# Nanobody design against an OmpW family protein

The target is an OmpW family protein from Pseudomonadota.

Target sequence: MAQDRVGIKQGDVLLRVRTIAVVPTGRNGPILPALPTESVDVGHSVVPEIDLTYMATNHIGFELIAATSRHEIATVGPGTKNVGNIITTWVLPPTLTAQYHFNPKAKVRPYVGAGVNLTVFWNAFSTRALEAVAGRTPVQLPTSVGWALQAGTDIDISKKFFVNIDVKYLDVGTRARLFSAGLGLQRVQVDVNPVVVGVGLGVRL

Starting nanobody, numbered sequentially rather than by an antibody scheme: DVQLQASGGGSVQAGGSLRLSCVASQNISKYKLVGWYRQVPGSQRERVALILVEYINYAGSVEGRFTISRDNAKNSIYLQMNNLKPEDSAVYYCRATRYGSYWGQGTQVTVSS

Predicted complex (target, then binder):
């Protein structure tokens, strides 16, 4: 049986669920003022992601993206390399992109996009490993606003369902404040700047 | 909790040396952040030197003249002070930090012109 409707058109609403790998790529600053030769490294995470895309034209869509991921932050440097993870935080970067979809009537539909993210760091704590070394250390990670770039493709598998591959780069950075009982206030610039790679399944609503 | 006993202070002429010692009441090896601080009357207590794990840091005014060390076998923290200046006169306190901070009682250092 030949399918007589494939692709997307103006007015369509697309819902996708992805599994994503959130891979930080940024270079982080020194821990100031006490540890200028030491820095941090942000670990990767694998989580689900949900998004909703509205096609404003046959080619132009707007996508709202939500996910949250847990990341561990470790010290790096010659003096602190054996301390390990010092901060655990959840990262929530709601992202809005505008997308251009190539070949909207085709089964295989690549797209590119650009947009903005607003990233909230929540449930941020110093680890027991840090506190055993430097005392109680409440942590503040201020909200970040940045840009986003996106490329991906949808591939129809039926009239209603499709698979998705997506890659994003998010401009995400914050100046962490560590209120260490042993060291006093320490600041470190944390430039997460993740590459986010996902695969998923979508449905046309 | 740890109790810290500082000793080794005294009076010296400018250019002289002193070695401060701080003995802990229990195994000091589990205290990864240790240090020496000093206080002149009427001023805030200031950092002189610290050891954080393997990282050693000195205040700019003492770098090259003072050396902090620790001897876990003797439960002790040391501060070797060389080429002393009158500005180094203060009460010197040792500190050990784990989840909380613990201070020694202080030892007076007086450097004469």
């Amino acid at each position: 049986m030949a399918q007589d409707r494939v692709g997307i058109k103006q007015g369509d609403v697309l819902l996708r669920v992805r599994t994503i790998a959130v891979v930080p790529t940024g270079r982080n600053g020194p821990i100031l003022p006490a540890l200028p030769t030491e820095s941090v490294d942000v670990g990767h995470s694998v989580v689900p992601e949900i998004d909703l895309t509205y096609m404003a034209t046959n080619h132009i869509g707007f996508e709202l993206i939500a996910a949250t991921s847990r990341h561990e932050i470790a010290t790096v440097g010659p003096g602190t390399k054996n301390v390990g993870n010092i901060i655990t935080t959840w990262v929530l970067p709601p992202t809005l992109t505008a997308q251009y979809h190539f070949n909207p009537k085709a089964k295989v539909r690549p797209y590119v996009g650009a947009g903005v993210n607003l990233t909230v760091f929540w449930n941020a704590f110093s680890t027991r490993a840090l506190e055993a070394v430097a005392g109680r250390t409440p942590v503040q990670l201020p909200t970040s606003v940045g840009w986003a770039l996106q490329a991906g493709t949808d591939i129809d598998i039926s009239k209603k369902f499709f698979v998705n591959i997506d890659v994003k780069y998010l401009d995400v950075g914050t100046r962490a404040r560590l209120f260490s009982a042993g060291l006093g206030l320490q600041r470190v610039q944390v430039d997460v700047n993740p590459v986010v790679v996902g695969v998923g399944l979508g449905v046309r609503l | 909790d740890v109790q810290l006993q500082a000793s080794g202070g005294g009076s010296v002429q400018a250019g002289g040396s002193l070695r401060l010692s701080c003995v802990a009441s229990q195994n000091i090896s589990k205290y990864k952040l240790v240090g020496w601080y000093r206080q002149v009357p009427g001023s805030q207590r200031e950092r002189v030197a610290l050891i954080l794990v393997e990282y050693i840091n000195y205040a700019g005014s003492v770098e090259g003249r003072f050396t902090i060390s620790r001897d876990n076998a003797k439960n002790s923290i040391y501060l070797q002070m060389n080429n002393l200046k009158p500005e180094d006169s203060a009460v010197y306190y040792c500190r050990a930090t784990r989840y909380g901070s613990y201070w020694g009682q202080g030892t007076q250092v007086t450097v004469s012109s």

All structures and effects on binding described here are computed predictions, not measurements.

## 1. T97L

The binder's T97, in CDR3, rests against A134 in a target helix. Replacing it with leucine is predicted to be neutral, so the starting design remains the running best.

Leucine keeps that contact and also reaches the target's G135 and G182, while the binder's L33 and R98 lose contacts. These gains and losses may cancel.

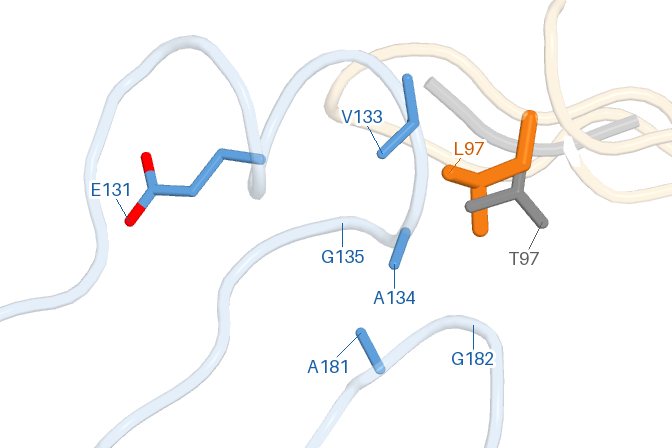
T97L near target A134, G135 and G182, with the old side chain gray, the new one orange and target residues blue. Here and below, any dashes link polar atoms that lie close in one sampled model; the discussion ignores those that don't recur across predictions.

## 2. L50M

In CDR2, the binder's L50 only grazes L183 in a target loop. The methionine variant ranks higher and becomes the running best.

M50 sits firmly against L183. Its longer, flexible, nonpolar side chain probably closes a gap, which appears to outweigh contacts lost at binder positions 33, 53 and 99.

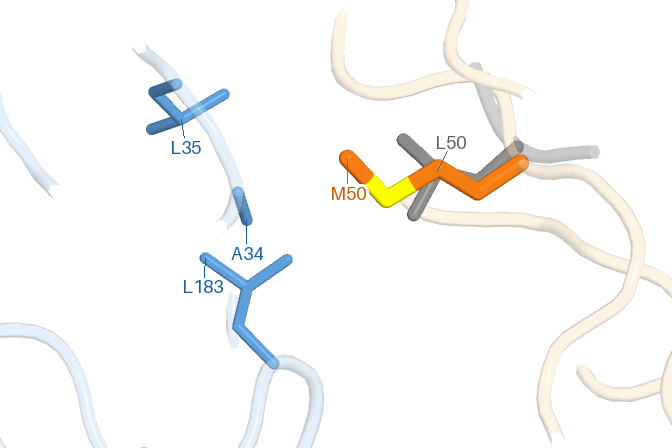
L50M with target A34, L35 and L183.

## 3. E54D

The binder's E54, in CDR2, brushes the target loop residues P78, G79 and K81. Shortening it to aspartate leaves the ranking about the same, and E54 stays.

D54 makes only a faint contact with G79. Both acids seem too loosely engaged for their length to matter.

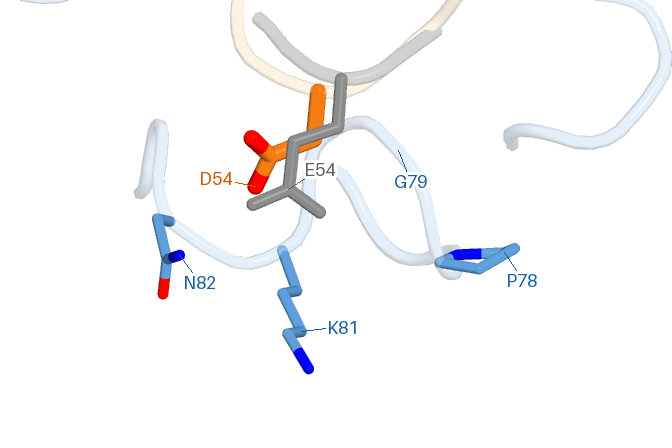
E54D beside target P78, G79, K81 and N82.

## 4. R98Y

R98, in the binder's CDR3, lies against the target's A132. Tyrosine here is expected neither to help nor to hurt, and is not kept.

Y98 holds the same contact, and the binder's R95 gains one with target G182. A ring can apparently cover the small alanine as well as arginine does, so the positive charge seems dispensable.

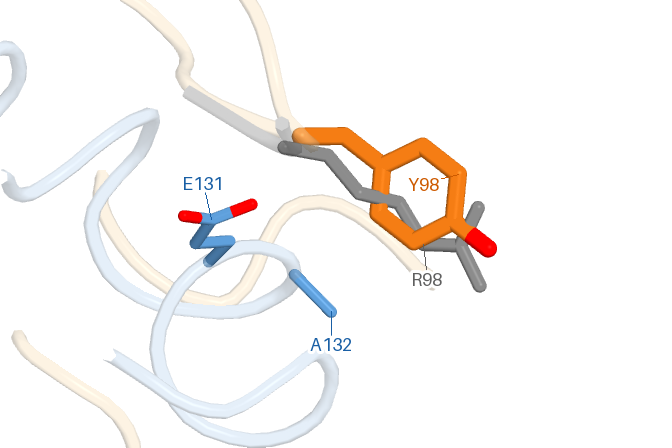
R98Y next to target E131 and A132.

## 5. R95D and Y99D

Two binder CDR3 residues become aspartate. R95 hydrogen-bonds to the target backbone at A181 and G182. Y99 lies across target R128, E131 and A132 and forms a backbone hydrogen bond with R136. Together, the mutations are predicted to weaken binding greatly and are discarded.

The variant cannot be placed reliably on the target. Aspartate lacks both arginine's hydrogen-bond donors and tyrosine's broad ring, and either loss could be responsible.

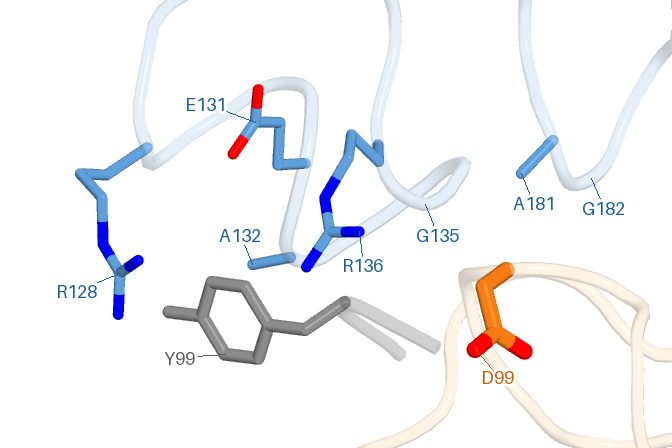
Y99D, overlaid on the earlier design's pose, with target R128, E131, A132 and R136.

## 6. L52E

The binder's L52, in CDR2, nestles among target L35, V133 and L183. With glutamate in its place, the variant ranks far lower and is dropped.

No dependable binding arrangement emerges. The likely cause is the cost of burying a charge among nonpolar side chains that cannot replace the water it gives up.

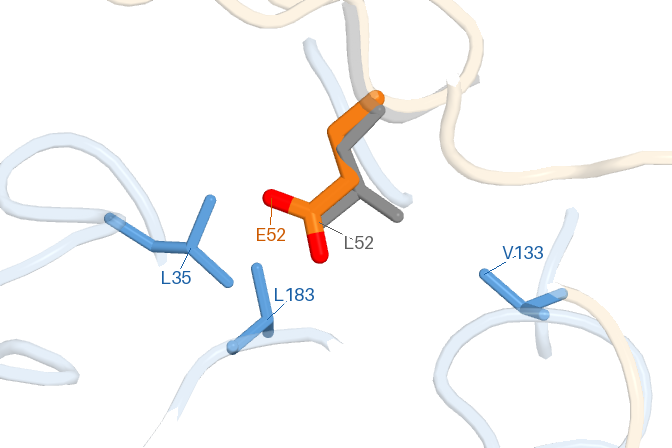
L52E, overlaid on the earlier design's pose, among target L35, V133 and L183.

## 7. L33R

In CDR1, the binder's L33 contacts target G182 and L183. Arginine is predicted to be strongly deleterious, so leucine stays.

The model finds no convincing fit. A long, charged side chain probably suits neither the space nor the nonpolar surface here.

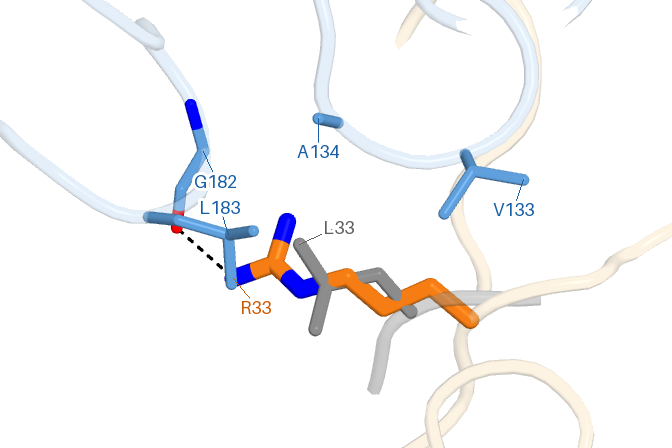
L33R with target V133, A134, G182 and L183.

## 8. L52R and Y55E

Both mutations lie in the binder's CDR2. L52 touches target L35, V133 and L183, while Y55 leans on target A34 and L35 and hydrogen-bonds to the A34 backbone. The pair is predicted to destabilize the complex severely and is not carried forward.

The variant's position on the target is uncertain. Both mutations bring charge to a largely nonpolar surface, which fits the L52E result, but their separate effects are unknown.

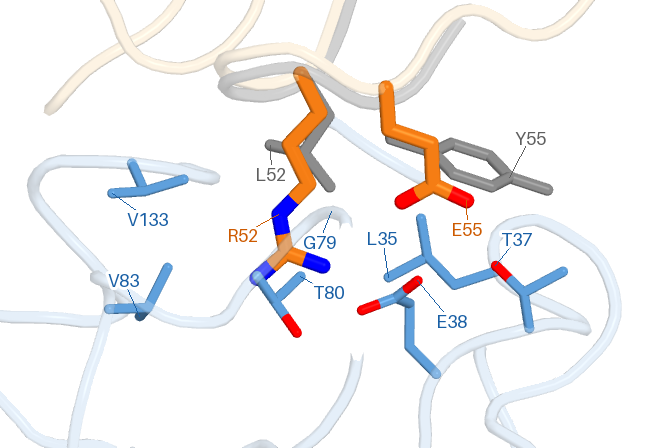
L52R and Y55E, overlaid on the earlier design's pose, near target L35, E38, G79 and V133.

## 9. Y55R

This time the binder's Y55, which covers target A34 and L35, changes alone, to arginine. The mutation is expected to hurt, and tyrosine is retained.

The modelled placement is again unreliable. Arginine can donate hydrogen bonds, but it probably cannot replace an aromatic ring against L35, even with the target's acidic E38 nearby.

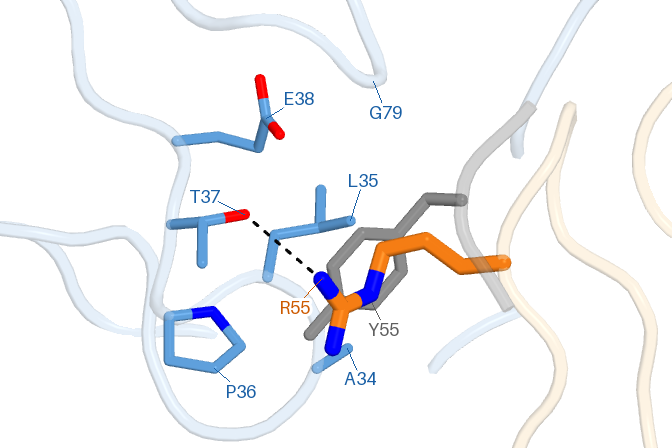
Y55R beside target A34, L35, P36, T37 and E38.

## 10. R98K and Y99F

In the binder's CDR3, R98 touches target A132, and Y99 spans target R128, E131 and A132. With lysine and phenylalanine at these positions, the variant ranks about level with the running best and does not replace it.

F99 preserves the tyrosine's contacts, which suggests that the ring matters more than the hydroxyl. K98 trades the A132 contact for a backbone hydrogen bond with target G135. Among other shifts, the binder's Y55 loses its hydrogen bond to target A34, with no evident net cost.

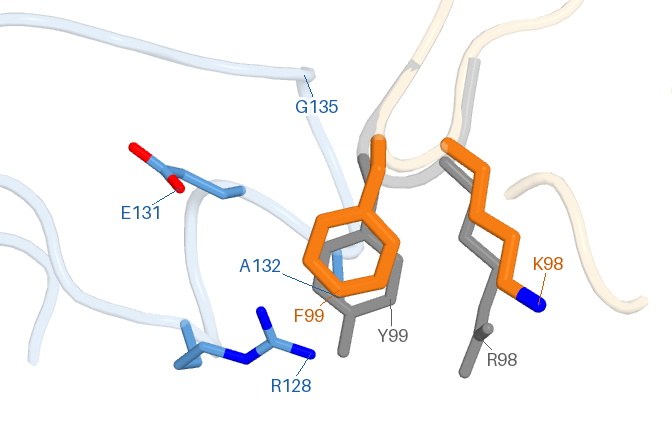
R98K and Y99F with target R128, E131, A132 and G135.

## 11. T97W

The binder's T97, which rests on target A134, becomes tryptophan. This is predicted to weaken binding sharply, and threonine stays.

No well-defined complex is obtained. Since leucine is tolerated here, the problem is probably size: the rigid double ring may not fit between the target's helix and its loop at G182.

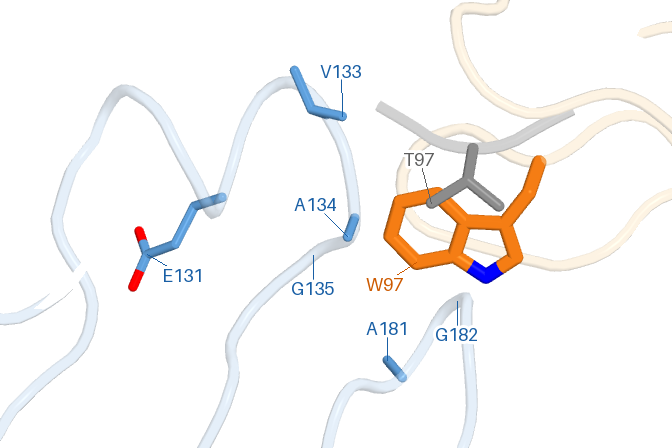
T97W near target V133, A134, G135 and G182.

## 12. Y55P and Y99G

Two binder tyrosines change: Y55, against target A34 and L35, and Y99, against target R128, E131 and A132. The variant ranks far lower and is set aside.

It has no trustworthy docked position. Both rings are gone, and proline could also distort CDR2 while glycine loosens CDR3. The effect cannot be assigned to one mutation.

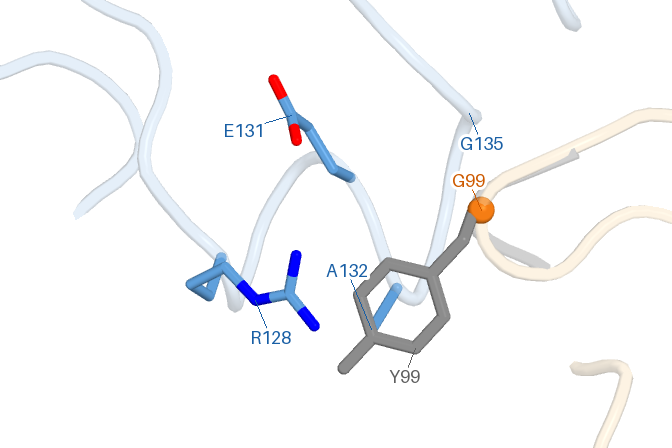
Y99G, overlaid on the earlier design's pose, with target R128, E131, A132 and G135.

## 13. L33Y

Tyrosine replaces the binder's L33, which lies against target G182 and L183. The mutation is expected to hurt badly and is not kept.

The model cannot settle on a binding arrangement. Tyrosine is uncharged yet fares poorly like arginine, so this spot probably has little room for anything larger or more polar than leucine.

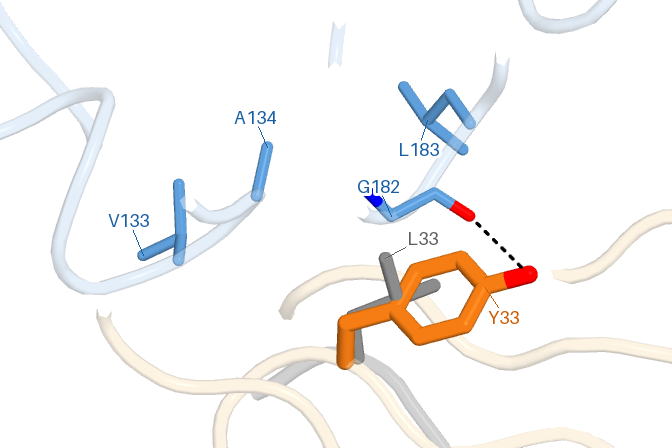
L33Y among target V133, A134, G182 and L183.

## 14. S101L

The binder's S101, in CDR3, only just reaches target A181 and G182. Leucine is predicted to be beneficial, and this variant, which also carries L50M, becomes the running best.

L101 makes a solid contact with A181, probably covering nonpolar surface that serine is too small to reach. The binder's L33 regains target A134. Its R95 loses the hydrogen bond to A181 but settles against G182.

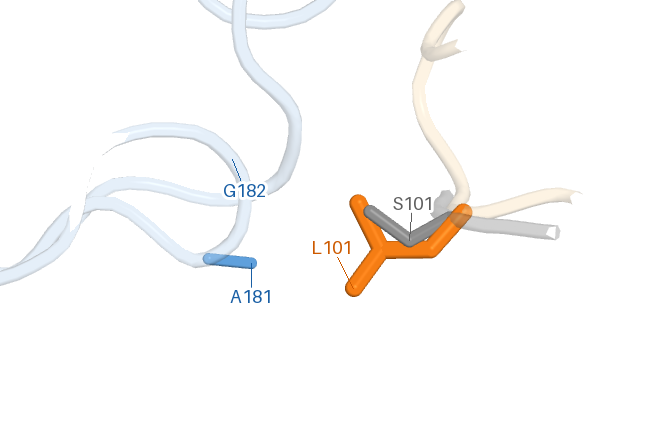
S101L beside target A181 and G182.

## 15. T97R

The binder's T97, still against target A134, now becomes arginine. A large destabilization of the complex is predicted, so the running best is unchanged.

The variant lacks a credible fit to the target. Read alongside leucine and tryptophan, this suggests a confined site that takes a modest side chain but not a very long or bulky one. The charge may add to the penalty.

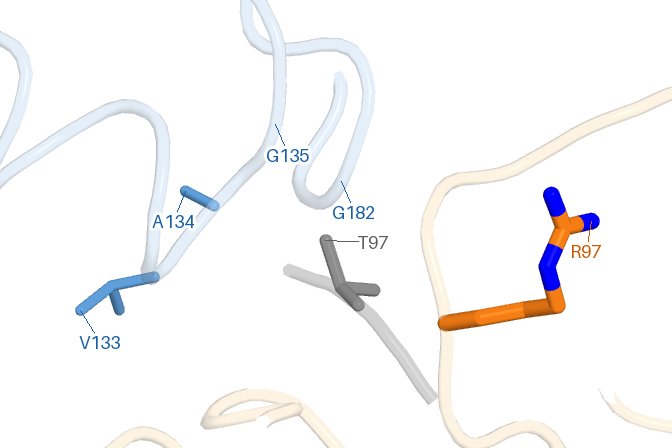
T97R with target V133, A134, G135 and G182.

## 16. E54D

Aspartate is tried again at binder position 54, now with L50M and S101L present and E54 lightly touching target P78 and G79. The mutation is again predicted to be neutral and is left out.

D54 forms a backbone-to-backbone hydrogen bond with G79. That bond needs no particular side chain and brings no evident gain here.

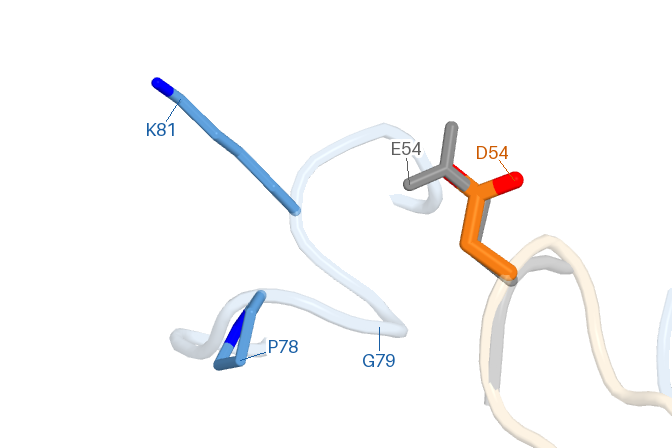
E54D near target P78, G79 and K81.

## 17. L52V

The binder's L52, among target L35, V133 and L183, is trimmed to valine. This is predicted to strengthen binding, and the variant becomes the running best.

V52 keeps L35 and L183 but gives up V133. The binder's V53 now meets target V83 and V133, and E54 rests on target G79, although Y55 loses its hydrogen bond to A34. Unlike glutamate or arginine, valine keeps the site nonpolar, and its smaller size may let CDR2 sit closer.

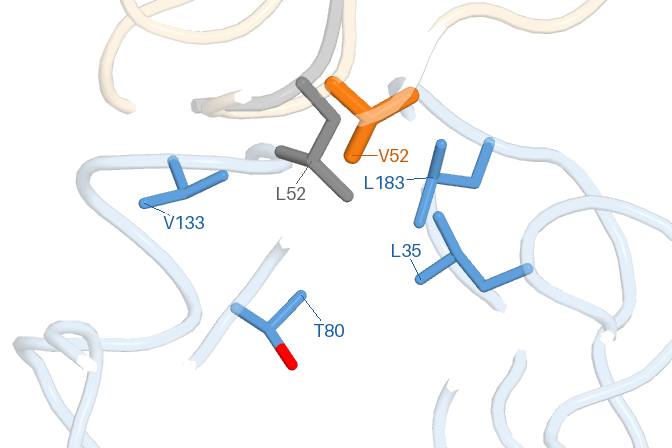
L52V with target L35, T80, V133 and L183.

## 18. K32R and E54F

The binder's K32, in CDR1, touches target V133. Its E54 rests on target G79 and shares a backbone hydrogen bond with it. The variant with arginine and phenylalanine ranks higher and becomes the running best.

F54 keeps both G79 interactions and adds target K81, plausibly by laying its ring along the lysine's hydrocarbon stem. R32 only skims target K81, N82, V83 and V133. The binder's L33 gains V133, and V53 gains target T80. Neither mutation is tested alone, so the credit belongs to the pair.

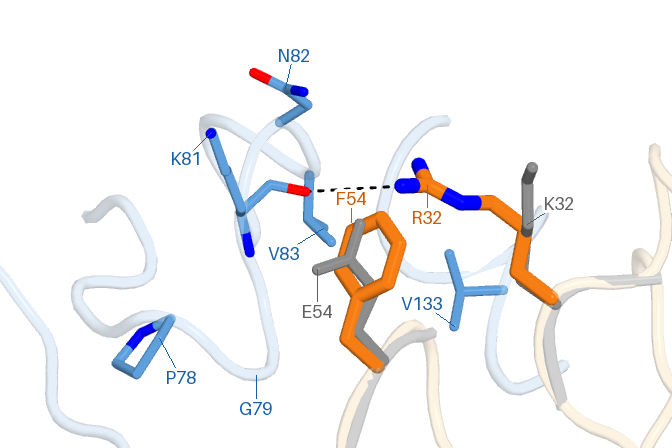
K32R and E54F with target G79, K81, N82, V83 and V133.

## The overall best design

The best design carries K32R, L50M, L52V, E54F and S101L. It ranks far higher than the start, and its interface is predicted with confidence.

Final sequence: DVQLQASGGGSVQAGGSLRLSCVASQNISKYRLVGWYRQVPGSQRERVAMIVVFYINYAGSVEGRFTISRDNAKNSIYLQMNNLKPEDSAVYYCRATRYGLYWGQGTQVTVSS

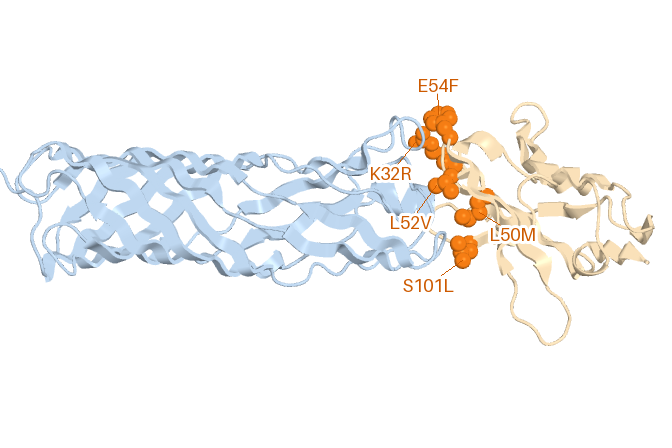
The final complex, with the target pale blue, the binder pale orange and side chains that differ from the start as orange spheres.

## What this target wants from a binder

The predictions favor close, nonpolar coverage of the surface formed by target L35, V133, A134 and L183. On the binder, this means leucine at 33, methionine at 50, valine at 52 and a modest side chain such as threonine or leucine at 97. Leucine at 101 extends the coverage to target A181.

Around this core, the favored design has aromatic rings at binder position 55, against target L35 to T37, and at 99, against the helix bearing R128, E131 and A132. Its R95 hydrogen-bonds to the target backbone at G182, and its F54 meets target G79 and K81. The evidence for 54, 95 and 99 is less direct, because the ranking shifts only when they change alongside another position. Position 98 appears tolerant.

The predictions argue against charged residues at binder positions 33, 52, 55 and 97, against large rings at 33 and 97, and against removing the side chains at 95 and 99, or at 55 and 99, together.